# A minibinder at the tryptophan loop of a DUF4325 protein

A tryptophan in a surface loop dominates this site on the target, a bacterial DUF4325 domain-containing protein. An 89-residue minibinder meets it with two helices. All structures and binding outcomes here are computed predictions, not measurements.

Target sequence: MIIDEINIANDFSDTPGARYKKDGPFSGEEFLEKHLRPKFINGLKENGEILIVLDNVWGYPSSFVSGSFGKLSIEYSSETVLKHLKFKSIDSRTRLEKIIYEINNPTRK

Starting binder sequence: QLDLEKVKKSENAFKRFFLKVLDNMKDIKLSEDQVALALVKLIENFGKSQGEDPEKYLNDEKYAEETVKEHPDTLKEMGENAIKRVAAQ

Here is the predicted structure of the unmutated complex.
């Protein structure tokens, strides 16, 4: 059951950027800390799912994806993350595939 | 924010990279003015993602070259998006 939503374009940025906060604005680290992790943890607690809306973003750099969804997958495992996150991407299948790939194969840095 | 005519006349790494992206999108044809507009969208939105002034990419060719080499996947995605948005207008 979807219990909450993150609309990345509206709630965070339509121009996600670097992996770490020290390297620039709209980083994966910032998104993870301020939006993704808190809601994901509540999803675990309530046995619910968080809907992630990917549309209306200019692009998802691999650094951003690695620092957000990838890091979360390292913290909780690929299986747990995919159980509690659902994705909506109307305008691109390719970006969703990249994010799912990173969740399953997170870059450790 | 960027001047379309300045971008249209520029010869830099972002423009060269963008033209390769456009060439690989078979079936999309843009006028010279549309190319300039899409390139402006690419440069401005990439600068925003980095927290940088987009004029820097036009004024410092070495920095522009290094930036394109460092961010090829991001620039490809943003360039394709810019092309599609301009083509739809």
């Amino acid at each position: 059951m979807i219990i909450d939503e993150i609309n990345i374009a509206n709630d965070f940025s339509d121009t996600p950027g670097a992996r770490y906060k020290k390297d620039g604005p709209f980083s994966g680290e910032e998104f993870l800390e301020k939006h993704l992790r808190p809601k994901f943890i509540n999803g675990l607690k309530e046995n619910g799912e968080i809907l992630i809306v990917l549309d209306n973003v200019w692009g998802y750099p691999s650094s951003f994806v690695s620092g957000s969804f990838g890091k979360l997958s390292i913290e909780y495992s690929s299986e747990t993350v995919l159980k509690h996150l659902k994705f909506k991407s109307i305008d691109s299948r390719t970006r969703l595939e990249k994010i799912i790939y990173e969740i399953n194969n997170p870059t450790r840095k | 924010q960027l001047d379309l005519e300045k971008v249209k006349k520029s010869e830099n790494a972002f423009k060269r990279f963008f033209l390769k992206v456009l060439d690989n999108m078979k079936d999309i044809k843009l006028s010279e003015d549309q190319v300039a507009l899409a390139l402006v969208k690419l440069i401005e939105n990439f600068g925003k993602s980095q927290g940088e002034d987009p004029e820097k990419y036009l004024n410092d060719e070495k920095y522009a070259e290094e930036t394109v080499k460092e961010h090829p996947d991001t620039l490809k995605e943003m360039g394709e998006n810019a092309i599609k948005r301009v083509a739809a207008q």

The tryptophan, target Trp58, lies against Lys41 and Asn45 of binder helix 3 and Met78, Asn81 and Arg85 of binder helix 6. Helix 3 also reaches target Asp14 and Thr15, while helix 6 reaches target Arg95 and Lys98. Each design edits the binder, starting from the best design so far, and its edits are carried forward only where stated.

## The contact faces of helices 3 and 6

The first design changes lysine 48 to tyrosine and serine 49 to histidine. Both original residues rest on target Thr15, and the lysine forms a salt bridge with target Asp14. Versus the starting design, this variant is predicted to be much the weaker binder. It has no reliable placement, perhaps because two rings crowd the Thr15 loop.

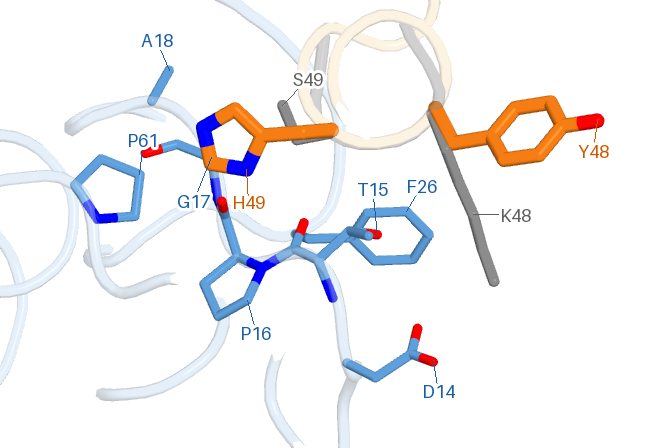
Lysine 48 to tyrosine and serine 49 to histidine, overlaid on the earlier pose, with old side chains gray, new ones orange and target residues, including Asp14 and Thr15, blue. Dashes in these pictures mark polar contacts in a single prediction; the text follows the consensus of the predictions, so the two can differ.

The next design changes serine 49, beside target Thr15, to threonine, and threonine 74, against target Pro61, to methionine. Its affinity is estimated to be far lower than that of the best design so far. The complex is poorly defined, and either larger side chain could be responsible.

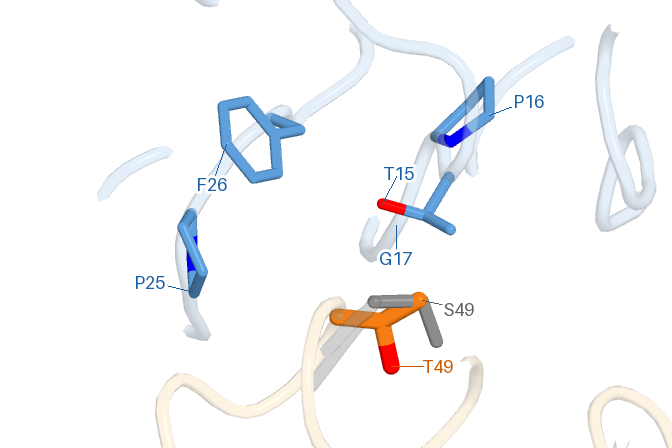
Serine 49 to threonine, near target Thr15 and Pro16.

Asparagine 45 to serine is paired with arginine 85 to isoleucine. Both original residues touch target Trp58; the asparagine also hydrogen-bonds to it and contacts target Thr15. Introducing the pair is expected to leave binding about intact. Both replacements still touch Trp58, although position 45 loses its other contacts and binder Asn81 loses its bond to the Trp58 backbone. Covering the tryptophan may matter more than these particular bonds.

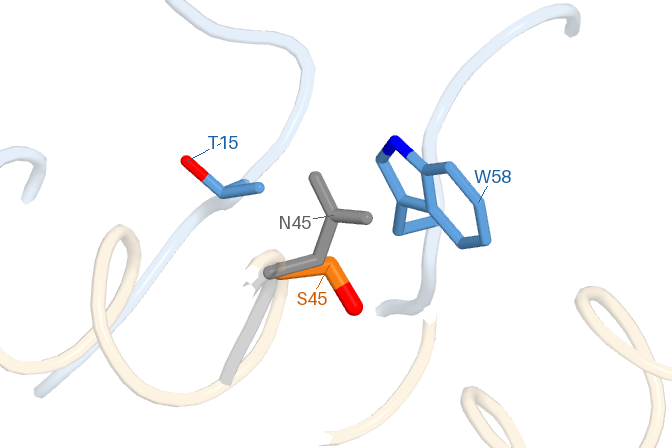
Asparagine 45 to serine, with target Thr15 and Trp58.

Alanine 82 to arginine and arginine 85 to leucine replace residues that respectively graze and press against target Trp58. Together they are modelled as a strongly affinity-reducing change. No dependable pose emerges. Since position 85 accepts isoleucine in the previous design, the long side chain at 82 is the likelier cause.

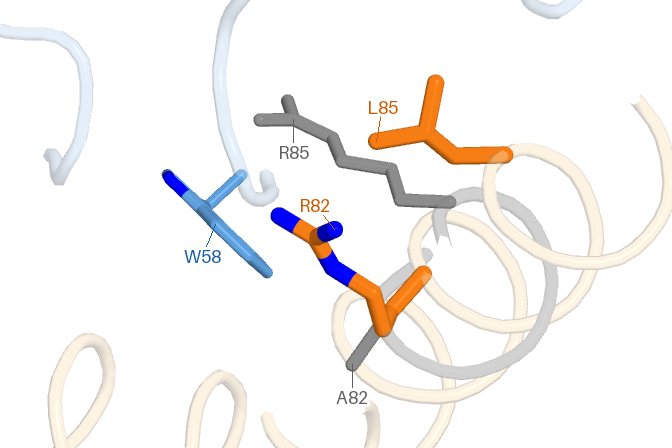
Alanine 82 to arginine and arginine 85 to leucine, beside target Trp58.

Glutamate 77 to methionine alters a residue that touches target Gly59, hydrogen-bonds to the target Tyr60 backbone and forms salt bridges with target Arg95 and Lys98. Versus the best design so far, this is predicted to be a far weaker binder. Its position on the target is uncertain, plausibly because methionine offers the basic pair no countercharge.

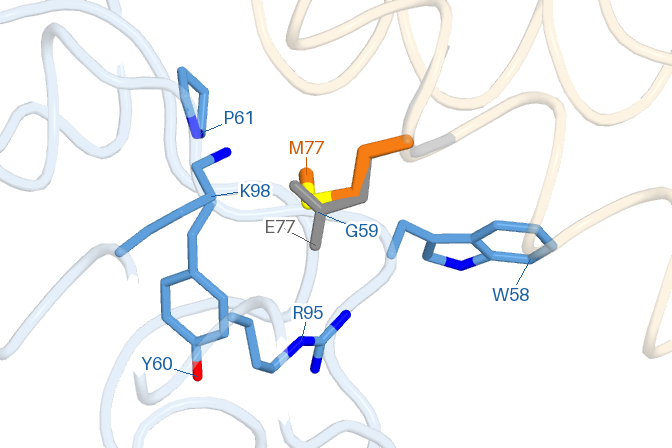
Glutamate 77 to methionine, overlaid on the earlier pose, with target Tyr60, Arg95 and Lys98.

Another design changes lysine 48, the partner of target Asp14 and Thr15, to leucine, and alanine 82, at the edge of target Trp58, to methionine. Estimated affinity falls far below that of the best design so far. There is no trustworthy pose to inspect, though bulk at 82 is again a suspect.

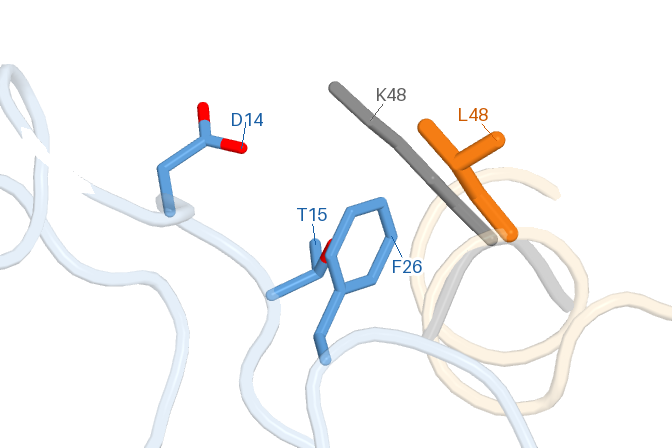
Lysine 48 to leucine, overlaid on the earlier pose, with target Asp14, Thr15 and Phe26.

Lysine 48 to tyrosine returns at the same Asp14 contact, now with glutamine 50 to methionine, at a position that skims target Pro25. Introducing both is expected to lower binding. The tyrosine touches target Thr15, Pro25 and Phe26, and its backbone bonds to that of target Ala18, while the methionine finds no lasting partner. The binder shifts: its Asn45 trades a bond to target Trp58 for bonds to the backbone of target Pro16 and Gly59, and its Glu77 leaves Gly59. The new contacts apparently do not repay the displacement.

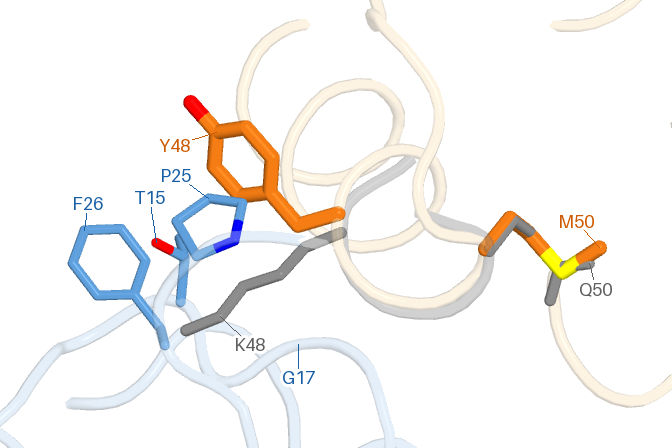
Lysine 48 to tyrosine and glutamine 50 to methionine, with the old binder overlaid on the new pose, near target Thr15, Pro25 and Phe26.

## The flanks of Trp58 and the rim

Lysine 41, which lies on target Trp58, is changed to histidine, and aspartate 73, which has no stable target contact, to glutamate. The pair is computed to be an affinity-enhancing change, and both edits are carried forward. His41 stays on Trp58, Glu73 hydrogen-bonds to target Ser62, and binder Met78 gains contact with target Gly59. Glutamate's extra reach may help, as may histidine's ring, but their effects cannot be separated.

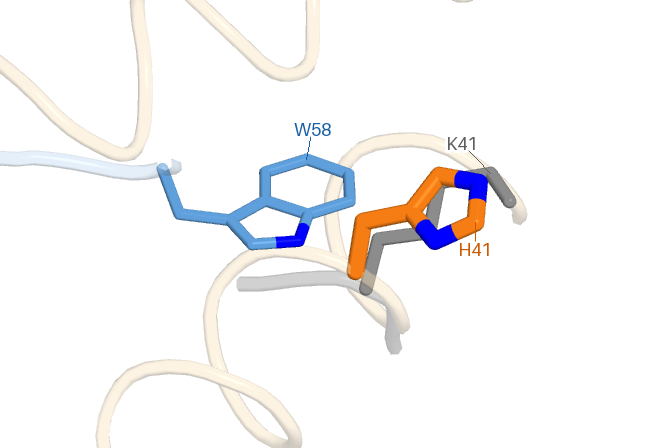
Lysine 41 to histidine, beside target Trp58.

Asparagine 45 to tyrosine replaces a residue that touches target Thr15 and hydrogen-bonds to target Trp58. Versus the best design so far, the variant is predicted to bind much more weakly. No convincing complex forms, suggesting that the ring fits poorly between those residues.

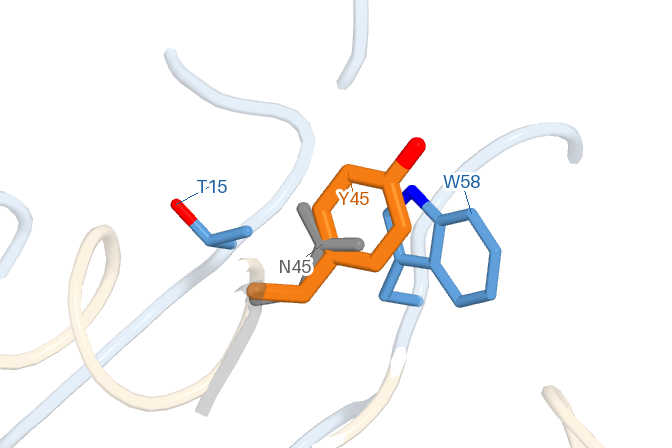
Asparagine 45 to tyrosine, with target Thr15 and Trp58.

Glutamate 70 to alanine edits a helix 5 residue with no persistent target contact. Affinity is estimated to be close to that of the best design so far, and the edit is not kept. Alanine makes no lasting contact either, which likely explains the indifference.

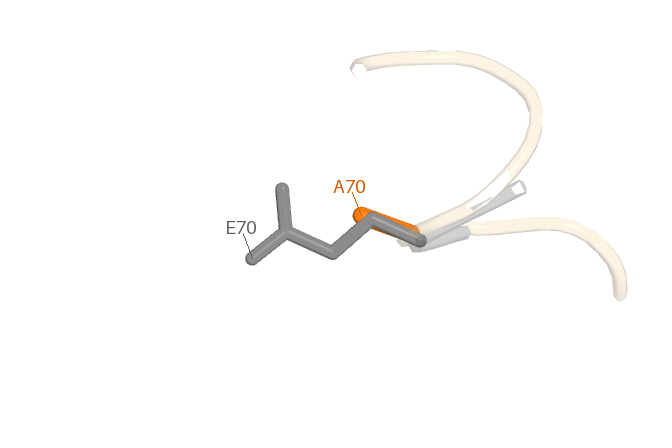
Glutamate 70 to alanine, with no target residue close enough to draw.

Asparagine 45 to tryptophan revisits the position touching target Thr15 and Trp58. Introducing it is expected to lower binding. The indole touches both but lacks the hydrogen bond, while binder His41 loses target Trp58 and binder Thr74 loses target Pro61. Crowding is plausible, although size alone cannot explain why tyrosine fares worse.

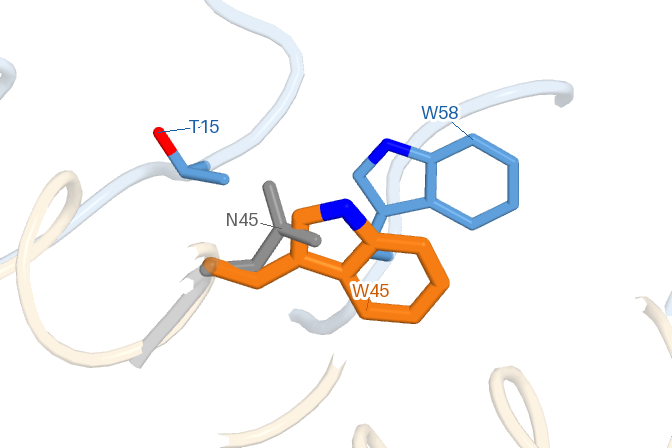
Asparagine 45 to tryptophan, with target Thr15 and Trp58.

Asparagine 81 to threonine changes a residue that hydrogen-bonds to the target Trp58 backbone. It is modelled as a strongly affinity-enhancing change and is carried forward. Thr81 keeps that bond, lies against Trp58 and bonds to target Arg95. Binder Arg85 gains a bond to the target Val57 backbone, while binder Met78 leaves target Gly59. Threonine's hydroxyl and methyl groups seem to suit a spot that is both polar and aromatic.

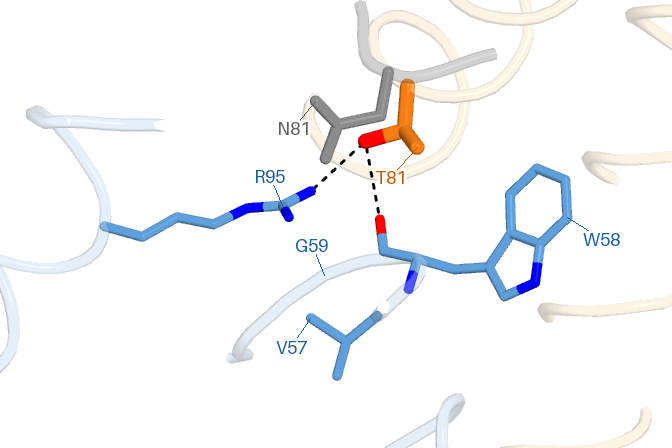
Asparagine 81 to threonine, with target Val57, Trp58 and Arg95.

## The basic patch and the Thr15 loop

Glycine 51 to tyrosine, in a binder loop that brushes target Pro25, accompanies glutamate 77 to glutamine, at the salt bridges to target Arg95 and Lys98. Versus the best design so far, this is predicted to be the weaker binder. Tyr51 spreads over target Gly17, Ala18 and Asp23 through Pro25. Gln77 keeps the bond to the target Tyr60 backbone but loses the salt bridges, and binder contacts with target Thr15 and Ser62 are lost elsewhere. The missing charge may outweigh the added surface.

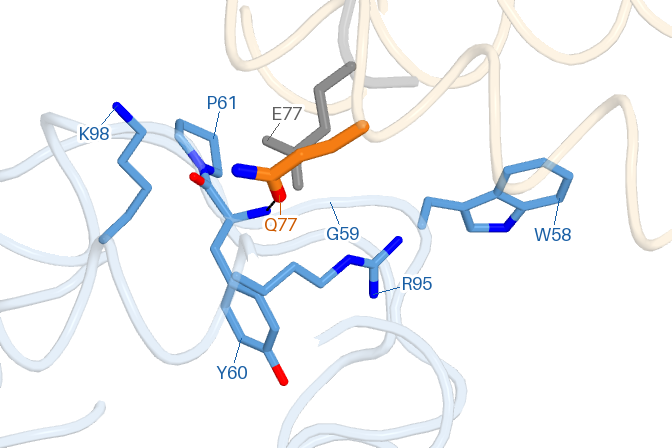
Glutamate 77 to glutamine, with target Tyr60, Arg95 and Lys98.

Glutamate 77 to tyrosine changes that same partner of the basic patch on its own. Affinity is estimated to be far lower than that of the best design so far. The binder has no settled pose, consistent with a neutral ring being unable to replace a carboxylate.

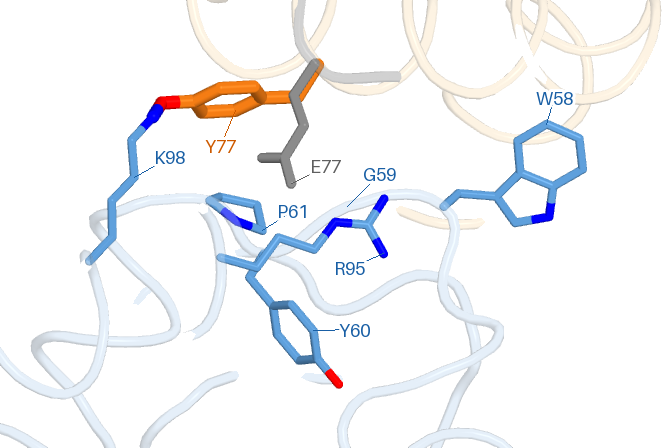
Glutamate 77 to tyrosine, with target Tyr60, Arg95 and Lys98.

Asparagine 24, on helix 2 without a regular target partner, is changed to aspartate, and lysine 48, against target Asp14 and Thr15, to arginine. These edits are expected to leave binding about intact, and neither is kept. Asp24 remains unengaged, while Arg48 touches Thr15 without the salt bridge, suggesting that this bridge is dispensable.

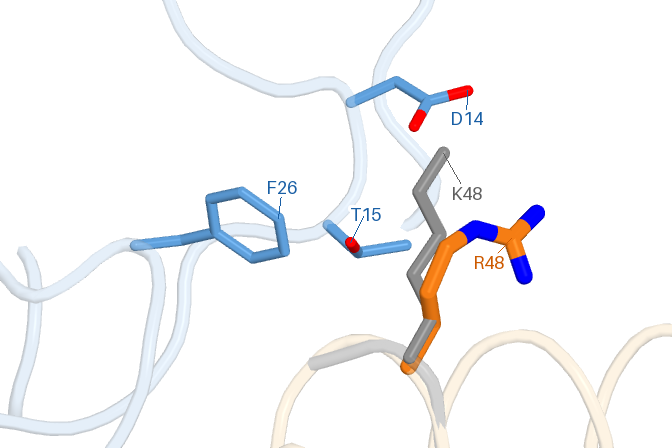
Lysine 48 to arginine, with target Asp14, Thr15 and Phe26.

Lysine 48 to glycine comes with threonine 81 to valine. The lysine contacts target Asp14 and Thr15, and the threonine target Trp58 and Arg95. The combination is computed to be a strongly affinity-reducing change. Gly48 holds no contact, and Val81 touches Trp58 without hydrogen bonds. The binder shifts, its Asn45 and Ser49 leaving Thr15 as its Thr74 bonds to target Ser62 and Lys98. The lost hydroxyl, the lost side chain at 48 and glycine's poor helix propensity could all contribute.

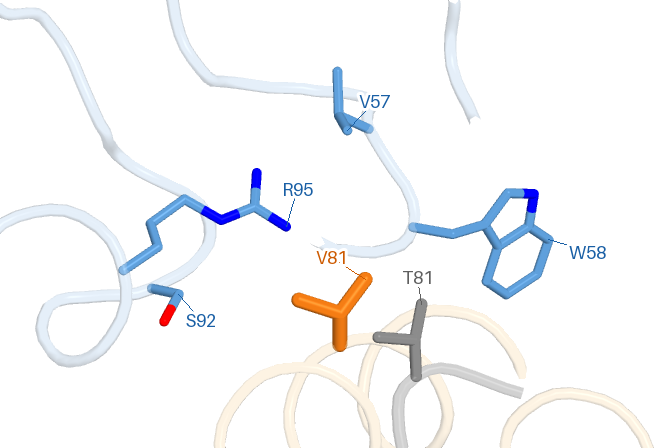
Threonine 81 to valine, with target Trp58 and Arg95.

Glutamate 77 to histidine again replaces the partner of target Tyr60, Arg95 and Lys98. Versus the best design so far, the variant is predicted to be much the weaker binder. It cannot be placed with confidence, probably because histidine also lacks the negative charge.

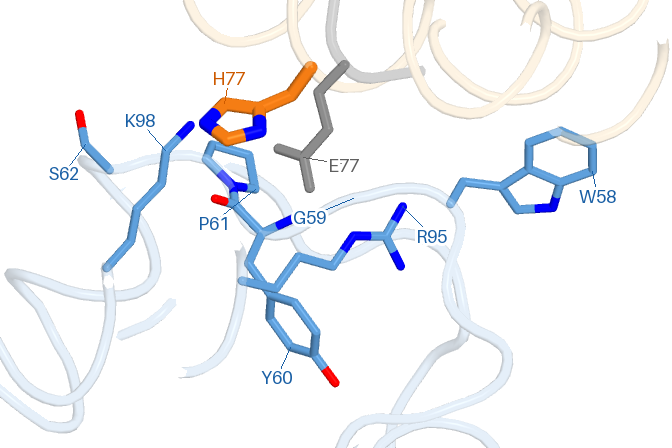
Glutamate 77 to histidine, with target Tyr60, Arg95 and Lys98.

Serine 49 to valine and alanine 82 to threonine alter residues on target Thr15 and at the fringe of target Trp58, respectively. Estimated affinity is far below that of the best design so far. The pose is unresolved; β-branched side chains may crowd these spots or strain their helices.

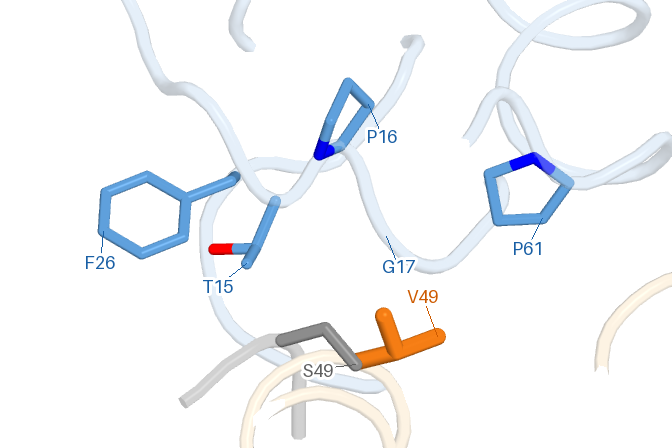
Serine 49 to valine, near target Thr15, Pro16 and Pro61.

Asparagine 45 to isoleucine joins serine 49 to histidine. Both original residues touch target Thr15, and the asparagine also bonds to target Trp58. Introducing the pair is expected to lower binding sharply. No reliable arrangement emerges, possibly because added bulk keeps helix 3 from seating against the loop.

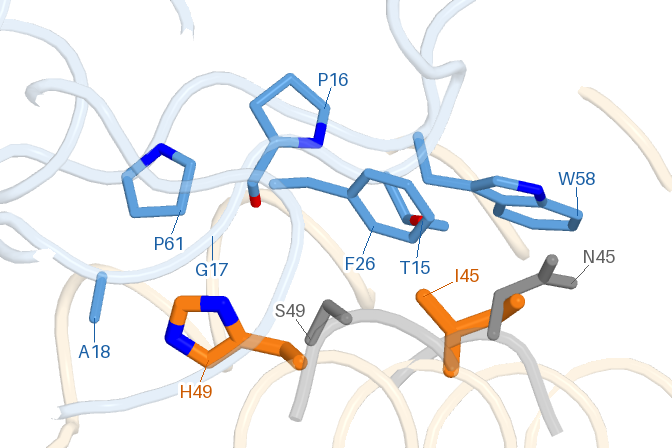
Asparagine 45 to isoleucine and serine 49 to histidine, near target Thr15 and Trp58.

## The whole interface

The best design overall combines lysine 41 to histidine, aspartate 73 to glutamate and asparagine 81 to threonine. It is predicted to bind far better than the start, with a confidently modelled interface.

Final binder sequence: QLDLEKVKKSENAFKRFFLKVLDNMKDIKLSEDQVALALVHLIENFGKSQGEDPEKYLNDEKYAEETVKEHPETLKEMGETAIKRVAAQ

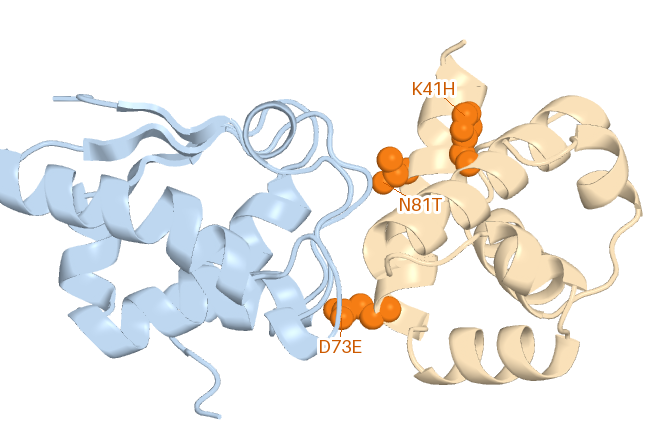
The final complex, with the target pale blue, the binder pale orange and the changed side chains His41, Glu73 and Thr81 as orange spheres.

The predictions favor a binder that surrounds target Trp58, here with His41, Asn45, Met78, Thr81 and Arg85, and hydrogen-bonds to the backbone of its loop. The clearest single gain is threonine at binder position 81, a compact side chain that offers both packing and hydrogen bonds. They also favor acidic partners for target Arg95 and Lys98. Every design replacing binder Glu77 fares worse, and binder Glu73 reaches target Ser62 and Lys98 in the final complex, although its benefit is seen only together with His41.

Along target Thr15, the predictions favor small polar residues at binder positions 45 and 49 and a long basic one at 48. They disfavor aromatic rings at 45 and loss of the charge at 77. Enlarging binder Ser49 or Ala82 also appears unfavorable, though that inference rests entirely on paired edits.